Designing a minibinder against an anti-sigma factor antagonist

A binder for this site had to cover two kinds of chemistry at once. The surface, mostly helical with a few loop residues, mixed exposed leucines, valines and isoleucines with small hydroxyl groups and charges of both signs. Covering a hydrocarbon patch is generally favorable, but covering a polar group strips away its water, a cost that has to be repaid with a well-placed partner.

The target was an anti-sigma factor antagonist from Planctomycetota, possibly a single domain of the full protein: MVVLELSGDIDLHRSVDLRSSLLETLGEQPAVTVINMREVGFMDSSGLATLVEAMQLSRRYGGQLKLVGISRRVRSIFEISRLDKIFQIYDNEAEALSG

The starting design was a helical minibinder of 94 residues: SSLAEEFEKYLGEALKILEEEAEIDPDSPEFKAFLDAIVNLNRGALEVIEAAKKEGKKVSEEDFAKLLKEEMEEFIKAANALIKKVAEEREKNQ

Structure prediction before any mutation:
């Protein structure tokens, strides 16, 4: 299991660094990758699309990508885009580990 | 409008129609193509930003639109195909 911790607002410019971190982590093909978003206040479409890419890469080698700690504000962004239906989203790491 | 706003507009419209269905089939070719198009458009945008940073340049909204025209067109095409597929499945269930 690998945990990546995100913080701040994830916009188009920040997504460049986010994508690099995700590609590096997923290149090691962990069985479970946990993205901790507790400190993320906002995420735009680029951040969302970057997470979709990470999910696709994880599924390609049979791994799982799990999102934890999503604030109510950020969760609304996922729900409006309906991407909440394709991600494994949990309130915390404990729930992600049991699922 | 910005590239991000157009992306969210088309994503929102595509998924708004799907919201009224009980389930989205994540294995359907149309849904996979839609996700691929999202990823390709985003990858293109991030590559433009990364290249501009190396050259110490700023990227305007107009530059994004010109450089990513084909990726945006493919996204719109994939979104429309997904919407059409869901509508067809809805008609079969009536």
């Amino acid at each position: 299991m690998v945990v990546l911790e995100l913080s701040g607002d994830i916009d188009l410019h920040r997504s460049v660094d986010l994508r690099s971190s995700l590609l590096e982590t997923l290149g090691e093909q962990p069985a479970v990758t946990v993205i901790n978003m507790r400190e993320v206040g906002f995420m735009d479409s680029s951040g969302l699309a970057t997470l979709v890419e990470a999910m696709q890469l994880s599924r390609r080698y049979g791994g799982q990508l799990k999102l934890v700690g999503i604030s109510r504000r950020v969760r609304s962004i996922f729900e409006i885009s309906r991407l909440d239906k394709i991600f494994q989203i949990y309130d915390n790491e404990a729930e992600a580990l049991s699922g | 409008s910005s590239l991000a706003e157009e992306f969210e507009k088309y994503l929102g419209e595509a998924l708004k129609i799907l919201e009224e269905e009980a389930e989205i089939d994540p294995d359907s070719p149309e849904f996979k193509a839609f996700l691929d198009a999202i990823v390709n458009l985003n990858r293109g945008a991030l590559e433009v930003i990364e290249a501009a940073k190396k050259e110490g340049k700023k990227v305007s909204e107009e530059d994004f639109a010109k450089l990513l025209k084909e990726e945006m067109e493919e996204f719109i095409k994939a979104a429309n195909a997904l919407i059409k597929k869901v509508a067809e499945e809805r008609e079969k269930n009536q």

All structures and binding effects here were model predictions, and experiments might show something different. In each step a script mutated the best design so far, called the reference, and the variant was compared with it.

Step 1. For the N42R variant, predicted affinity for the target fell far below that of the reference. N42, on the binder's second helix, had hydrogen-bonded to target S46 and T50 and rested against A49. With arginine, the model could not place the binder reliably, so there were no new contacts to read. A long, charged side chain probably fitted poorly where a compact amide had met small target residues.

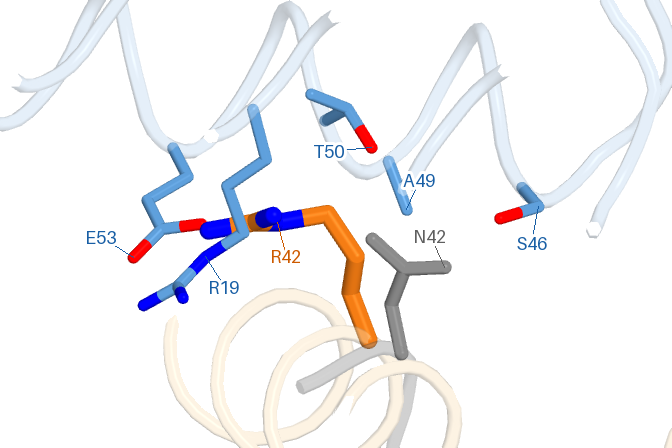
N42R, with the variant laid onto the earlier design's pose near target S46, A49 and T50; in the close-ups the old side chain is gray, the new one orange and target residues blue. The close-ups each come from a single predicted structure, whose polar contacts are dashed; the text goes by what most predictions agree on, which may be fewer bonds.

Step 2. The I49M variant was expected to bind about as well as the reference. Farther along the second helix, I49 had lain against target L12. Methionine kept that contact and also reached target H13, suggesting that a flexible hydrophobic side chain could do the job of a branched one here. The extra reach brought no clear benefit, and isoleucine stayed.

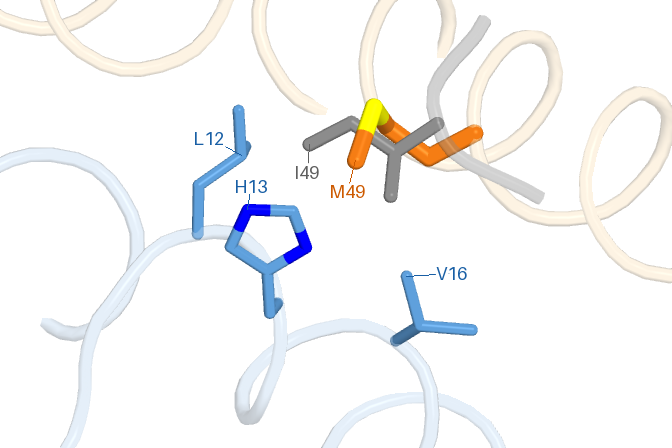
I49M beside target L12, H13 and V16.

Step 3. Introduced together, A4V, E8K and V39D were predicted to impair binding severely. On the binder's first helix, A4 had made no lasting target contact, while E8 had hydrogen-bonded to the backbone of target S45. Binder V39, on the second helix, had sat against target V52 and E53. The variant yielded no trustworthy bound arrangement. Reversing the charge at position 8 and putting an acid beside a valine and a glutamate were both plausible causes, but their effects could not be separated.

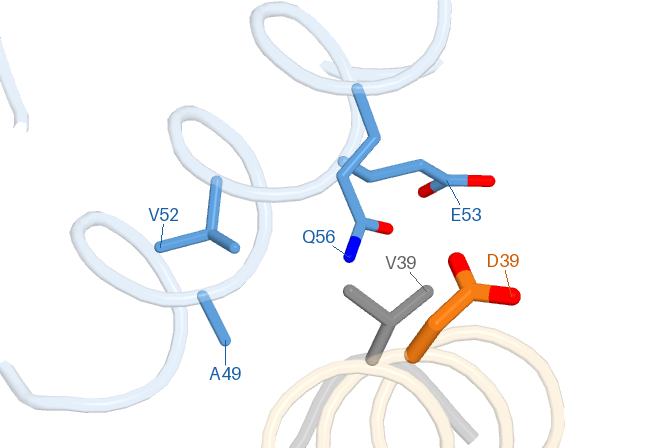
V39D, with the variant laid onto the earlier design's pose near target V52 and E53.

Step 4. When E8D went into the binder, predicted affinity rose sharply. Glutamate had touched target S45 and hydrogen-bonded to its backbone. Aspartate, one carbon shorter, kept that bond and added bonds to the S45 side chain and through its own backbone. It also pressed against target D44, despite their like charges. Elsewhere, binder N42 gained a bond to the backbone of target S46, and the backbone of binder L18 gained one to target R82. The shorter acid seemed to allow a closer fit that outweighed any repulsion, and this variant became the reference.

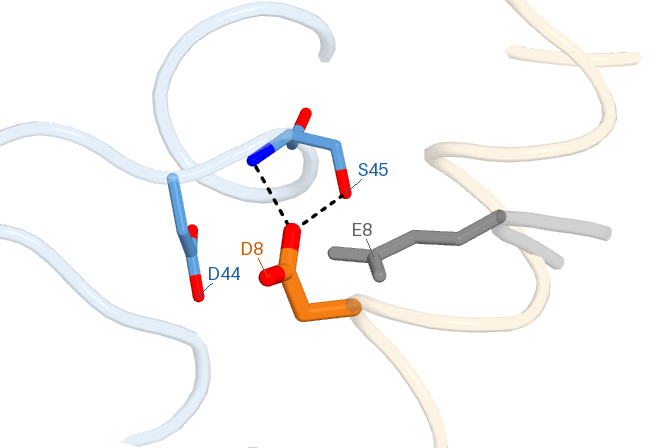
E8D beside target D44 and S45, with the old binder laid onto the new pose.

Step 5. For the variant carrying E19S, I49V and E50L, computed affinity dropped steeply. At binder position 19, on the first helix, serine kept a backbone hydrogen bond to target R82 but gave up glutamate's contact with I80. Binder V49 still touched target L12 and V16 but fell short of H13, and binder L50 met V16 as glutamate had. A few contacts appeared elsewhere, while binder D8 lost its packing against target D44 and one bond to S45. The binder may have shifted, though no single mutation could be blamed.

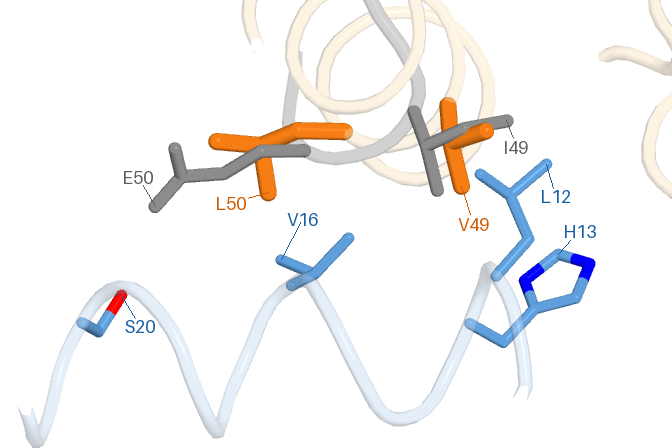
I49V and E50L near target L12, H13 and V16.

Step 6. The variant with L35Y, D36N and V39A, all on the second helix, was expected to bind far less tightly than the reference. Binder L35 had only grazed target Q56, L83 and I86, whereas tyrosine settled against V52, L83 and I86. Binder N36 kept the hydrogen bond to target Q56, and A39 still touched target V52 and E53. On the first helix, however, binder F7 lost target L12 and S46. Enlarging one side chain while shrinking another may have tilted the binder, at a cost that the new contacts did not repay.

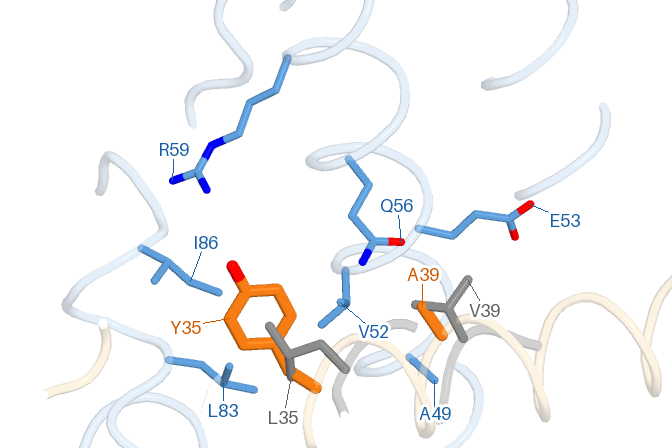
L35Y and V39A near target V52, E53, L83 and I86.

Step 7. The combination of A4N, L11Q and I49Y greatly weakened modelled binding. Binder position 4 stayed at the fringe of the interface. Glutamine at binder position 11 added a hydrogen bond to target S45, which leucine had simply touched. Tyrosine at 49 bonded to target H13 and kept V16, but let go of L12. Binder F7 also lost target L12, and binder D8 lost some of its hold on target D44 and S45. The new hydrogen bonds apparently could not make up for these losses, whichever mutation caused them.

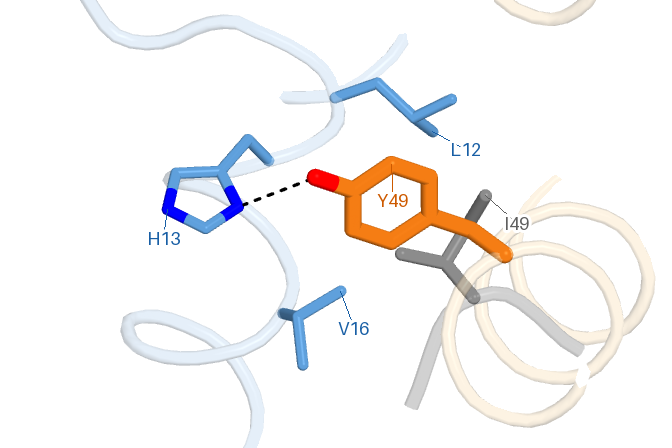
I49Y beside target L12, H13 and V16.

Step 8. With A4V, P26G and F64H in the binder, predicted affinity fell a long way. Valine at 4 made firmer contact with target L12 than alanine had. Loop position 26 had no steady target contact as either proline or glycine, and histidine at 64, on the third helix, lost phenylalanine's faint touch on target L12. Binder D8 also lost its packing against target D44 and hydrogen bonds to S45. A looser loop, a disturbed binder core or crowding at position 4 could each have contributed.

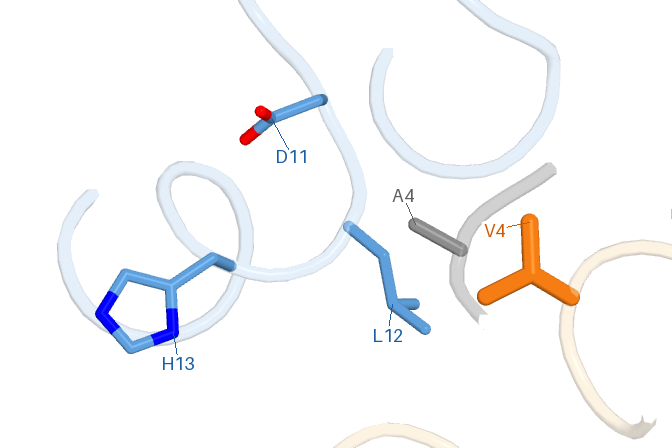
A4V near target D11, L12 and H13.

Step 9. For the F64W variant, predicted affinity was far lower than for the reference. Phenylalanine had only brushed target L12, and tryptophan made no persistent target contact. The other loss was between binder L18 and target L83, and these small changes did not explain so large a drop. Since histidine here had also been part of a poor variant, F64 may have mattered for how the binder's own helices fitted together.

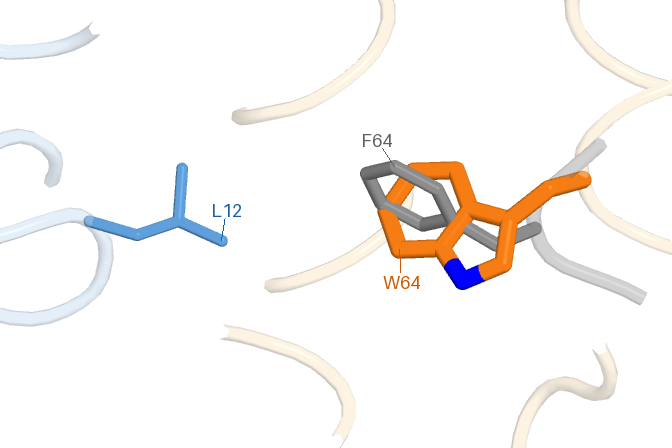
F64W near target L12.

Step 10. The variant with A14G, E47D and K53R was expected to bind more tightly than the reference. Binder position 14 stayed clear of the target, and position 47 remained in only marginal contact with target R19. Binder K53, on the second helix, had made no steady contact, but arginine formed a salt bridge with target D17, hydrogen-bonded to the backbone of H13 and lay against V16. Its broad guanidinium group can serve several partners at once, making K53R the likeliest source of the gain, although it was not tested alone. All three mutations entered the reference.

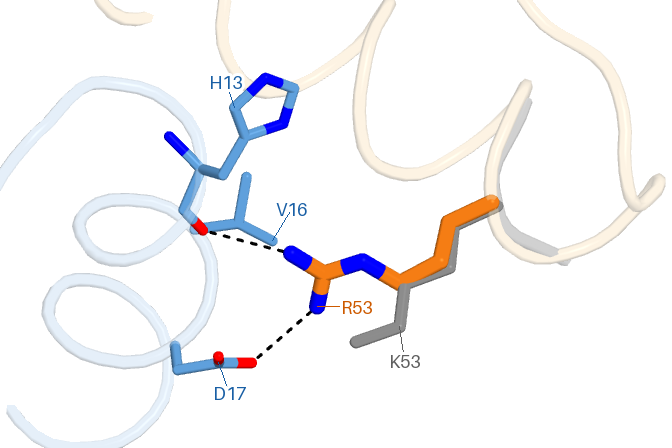
K53R beside target H13, V16 and D17.

Step 11. Introduced by itself, D36N had essentially no effect on predicted binding. Aspartate and asparagine both hydrogen-bonded to target Q56, whose neutral amide needs no charged partner. This suggested that the drop in step 6 had owed more to L35Y, V39A or the combination. The reference kept D36.

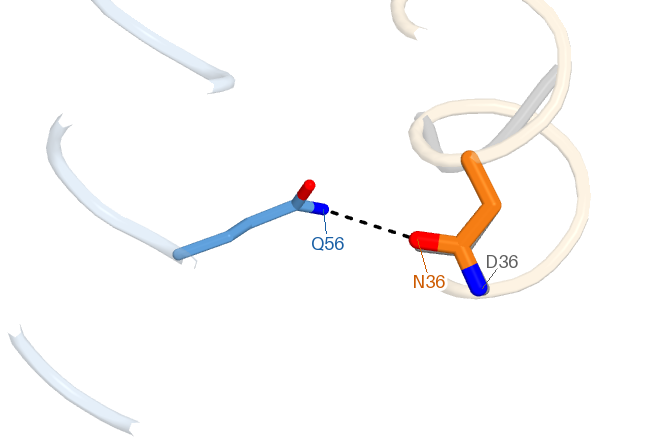
D36N beside target Q56.

Step 12. When R43Y was put into the binder's second helix, computed affinity held about level. Arginine had formed a salt bridge with target E53 while lying against the like-charged target R19. Tyrosine kept the contact with R19 and shed both the attraction and the repulsion, which may have roughly cancelled. R43 stayed.

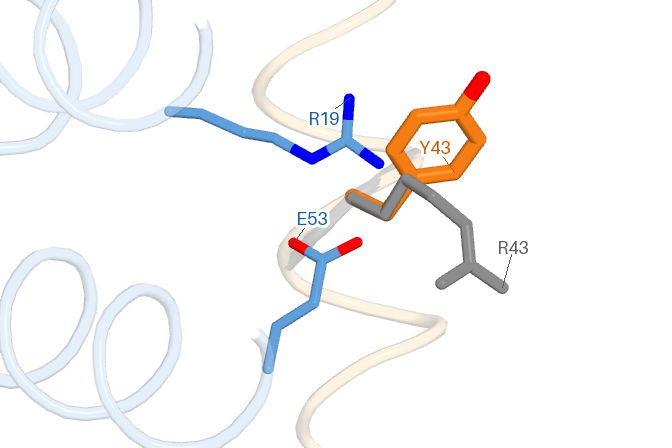
R43Y near target R19 and E53.

Step 13. For the D8N variant, predicted affinity fell sharply. Asparagine replaced the like-charge pairing with a hydrogen bond to target D44, but of aspartate's bonds to target S45 it kept only the one to that residue's backbone. Binder A4 also lost contact with target D11. With glutamate too long and asparagine similar in size but neutral, the site appeared to favor a short carboxylate as the partner for S45.

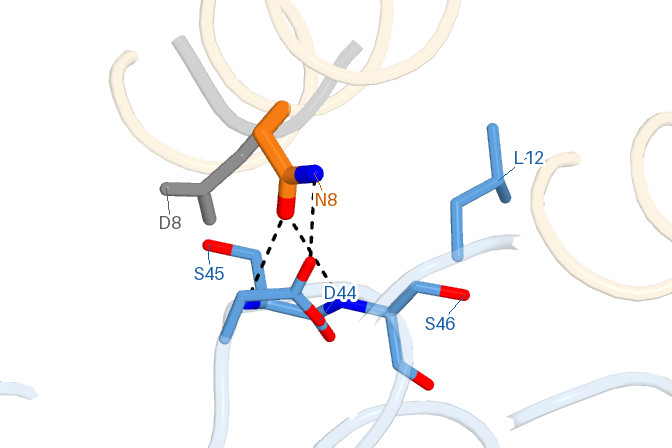
D8N beside target D44 and S45.

Step 14. The P26Y variant was expected to bind more tightly than the reference. Proline, in the loop between the binder's first two helices, had only skimmed target I86. Tyrosine lay against target K85 and I86 and hydrogen-bonded to the backbone of R82. Nearby, binder K16 gained target I80, and binder L18 and E21 gained contacts with target R82, though L18 lost L83. A large ring tipped with a hydroxyl seemed well suited to this mixed patch, and the variant became the reference.

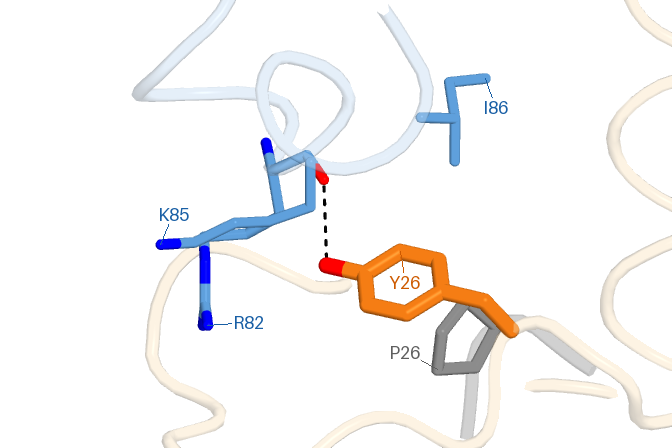
P26Y beside target R82, K85 and I86.

Step 15. Introducing N42Y impaired modelled binding. Tyrosine kept a hydrogen bond to target T50, still touched S46 and A49, and reached as far as R19, but it lost asparagine's bonds to both the side chain and backbone of S46. Binder R43 also lost its packing against target R19. As with arginine in step 1, a larger residue seemed unable to replace the small amide.

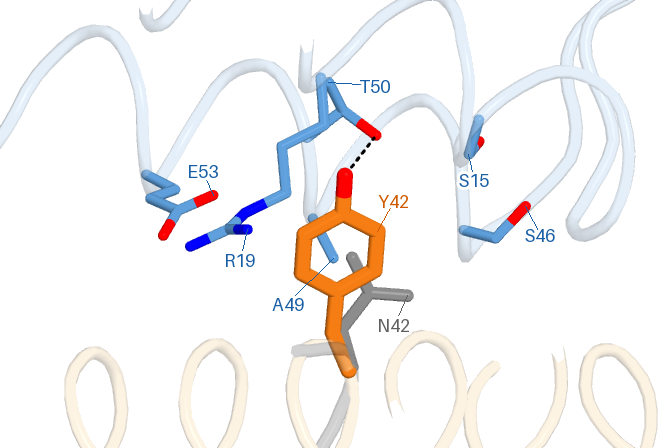
N42Y near target R19, S46, A49 and T50.

Step 16. With E21M, I49V and V59L in the binder, predicted affinity dropped a great deal. Methionine at loop position 21 kept the backbone hydrogen bond to target R82, valine at 49 lost target H13, and position 59, in another loop, stayed off the target. Binder L18 gained contacts with target S81, R82 and L83, while binder L15 lost target S45. These changes offered no clear explanation.

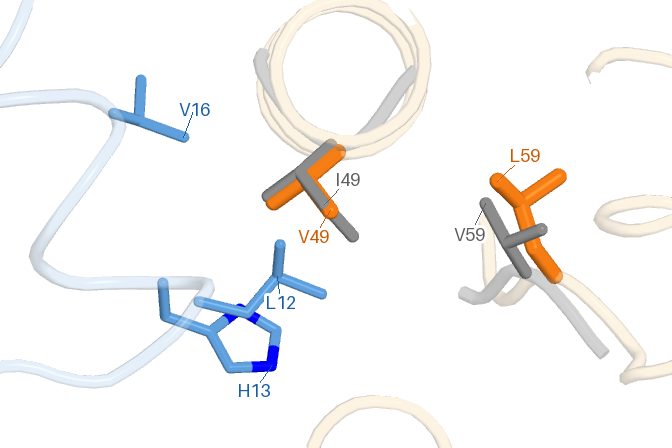
I49V and V59L, with target L12, H13 and V16 drawn.

Step 17. For I49V alone, predicted affinity stayed about level with the reference. Valine again kept target L12 and V16 and lost H13, while binder L3 picked up L12. The H13 contact therefore looked dispensable, pointing to E21M, V59L or the combination as the trouble in step 16. It also hinted that I49V had not driven the drop in step 5. Isoleucine was retained.

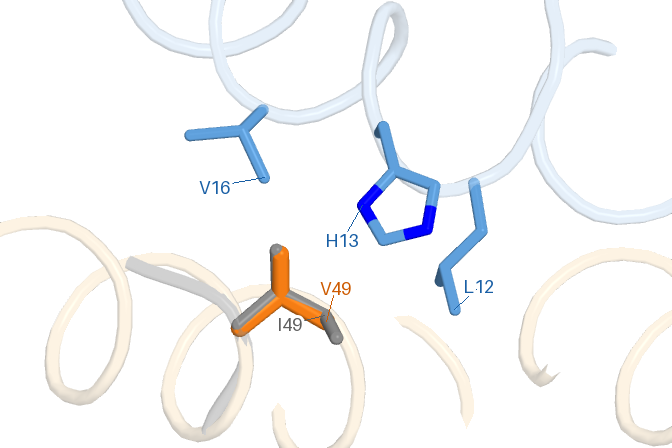
I49V beside target L12, H13 and V16.

The best design came from step 14 and carried E8D, A14G, P26Y, E47D and K53R. It had a confidently modelled interface and was predicted to bind far better than the start.

Its sequence was: SSLAEEFDKYLGEGLKILEEEAEIDYDSPEFKAFLDAIVNLNRGALDVIEAARKEGKKVSEEDFAKLLKEEMEEFIKAANALIKKVAEEREKNQ

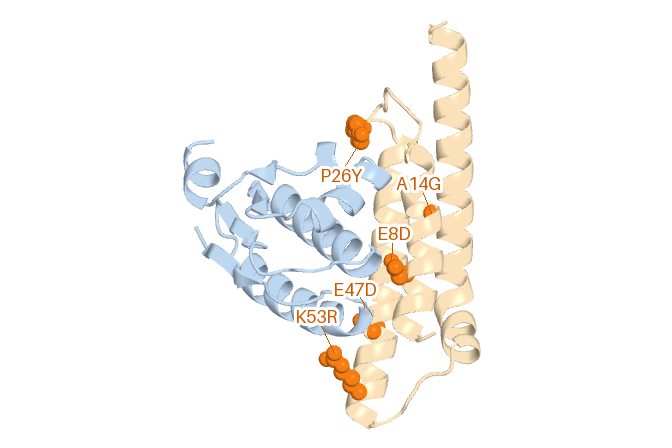
The whole final complex, with the target pale blue, the binder pale orange and the side chains that differ from the start as orange spheres.

At the polar center of this target, the predictions favored short, closely matched side chains: aspartate at binder position 8 for target S45, and asparagine at 42 for target S46 and T50. Toward the edges they favored longer reach, with tyrosine at binder position 26 against target R82, K85 and I86, and probably arginine at 53 for target D17.

Hydrophobic side chains filled much of the rest. Binder F7, L46 and I49 covered the patch around target L12 and V16, while binder F31, L35 and V39 covered the one formed by target V52, L83 and I86. Binder position 49 accepted isoleucine, methionine or valine, 36 accepted aspartate or asparagine, and 43 accepted arginine or tyrosine. The predictions argued against lengthening or neutralizing the binder's D8, enlarging N42 or swapping F64 for tryptophan, and they did not favor new contacts that came at the expense of the hydrogen bonds to target S45 and S46.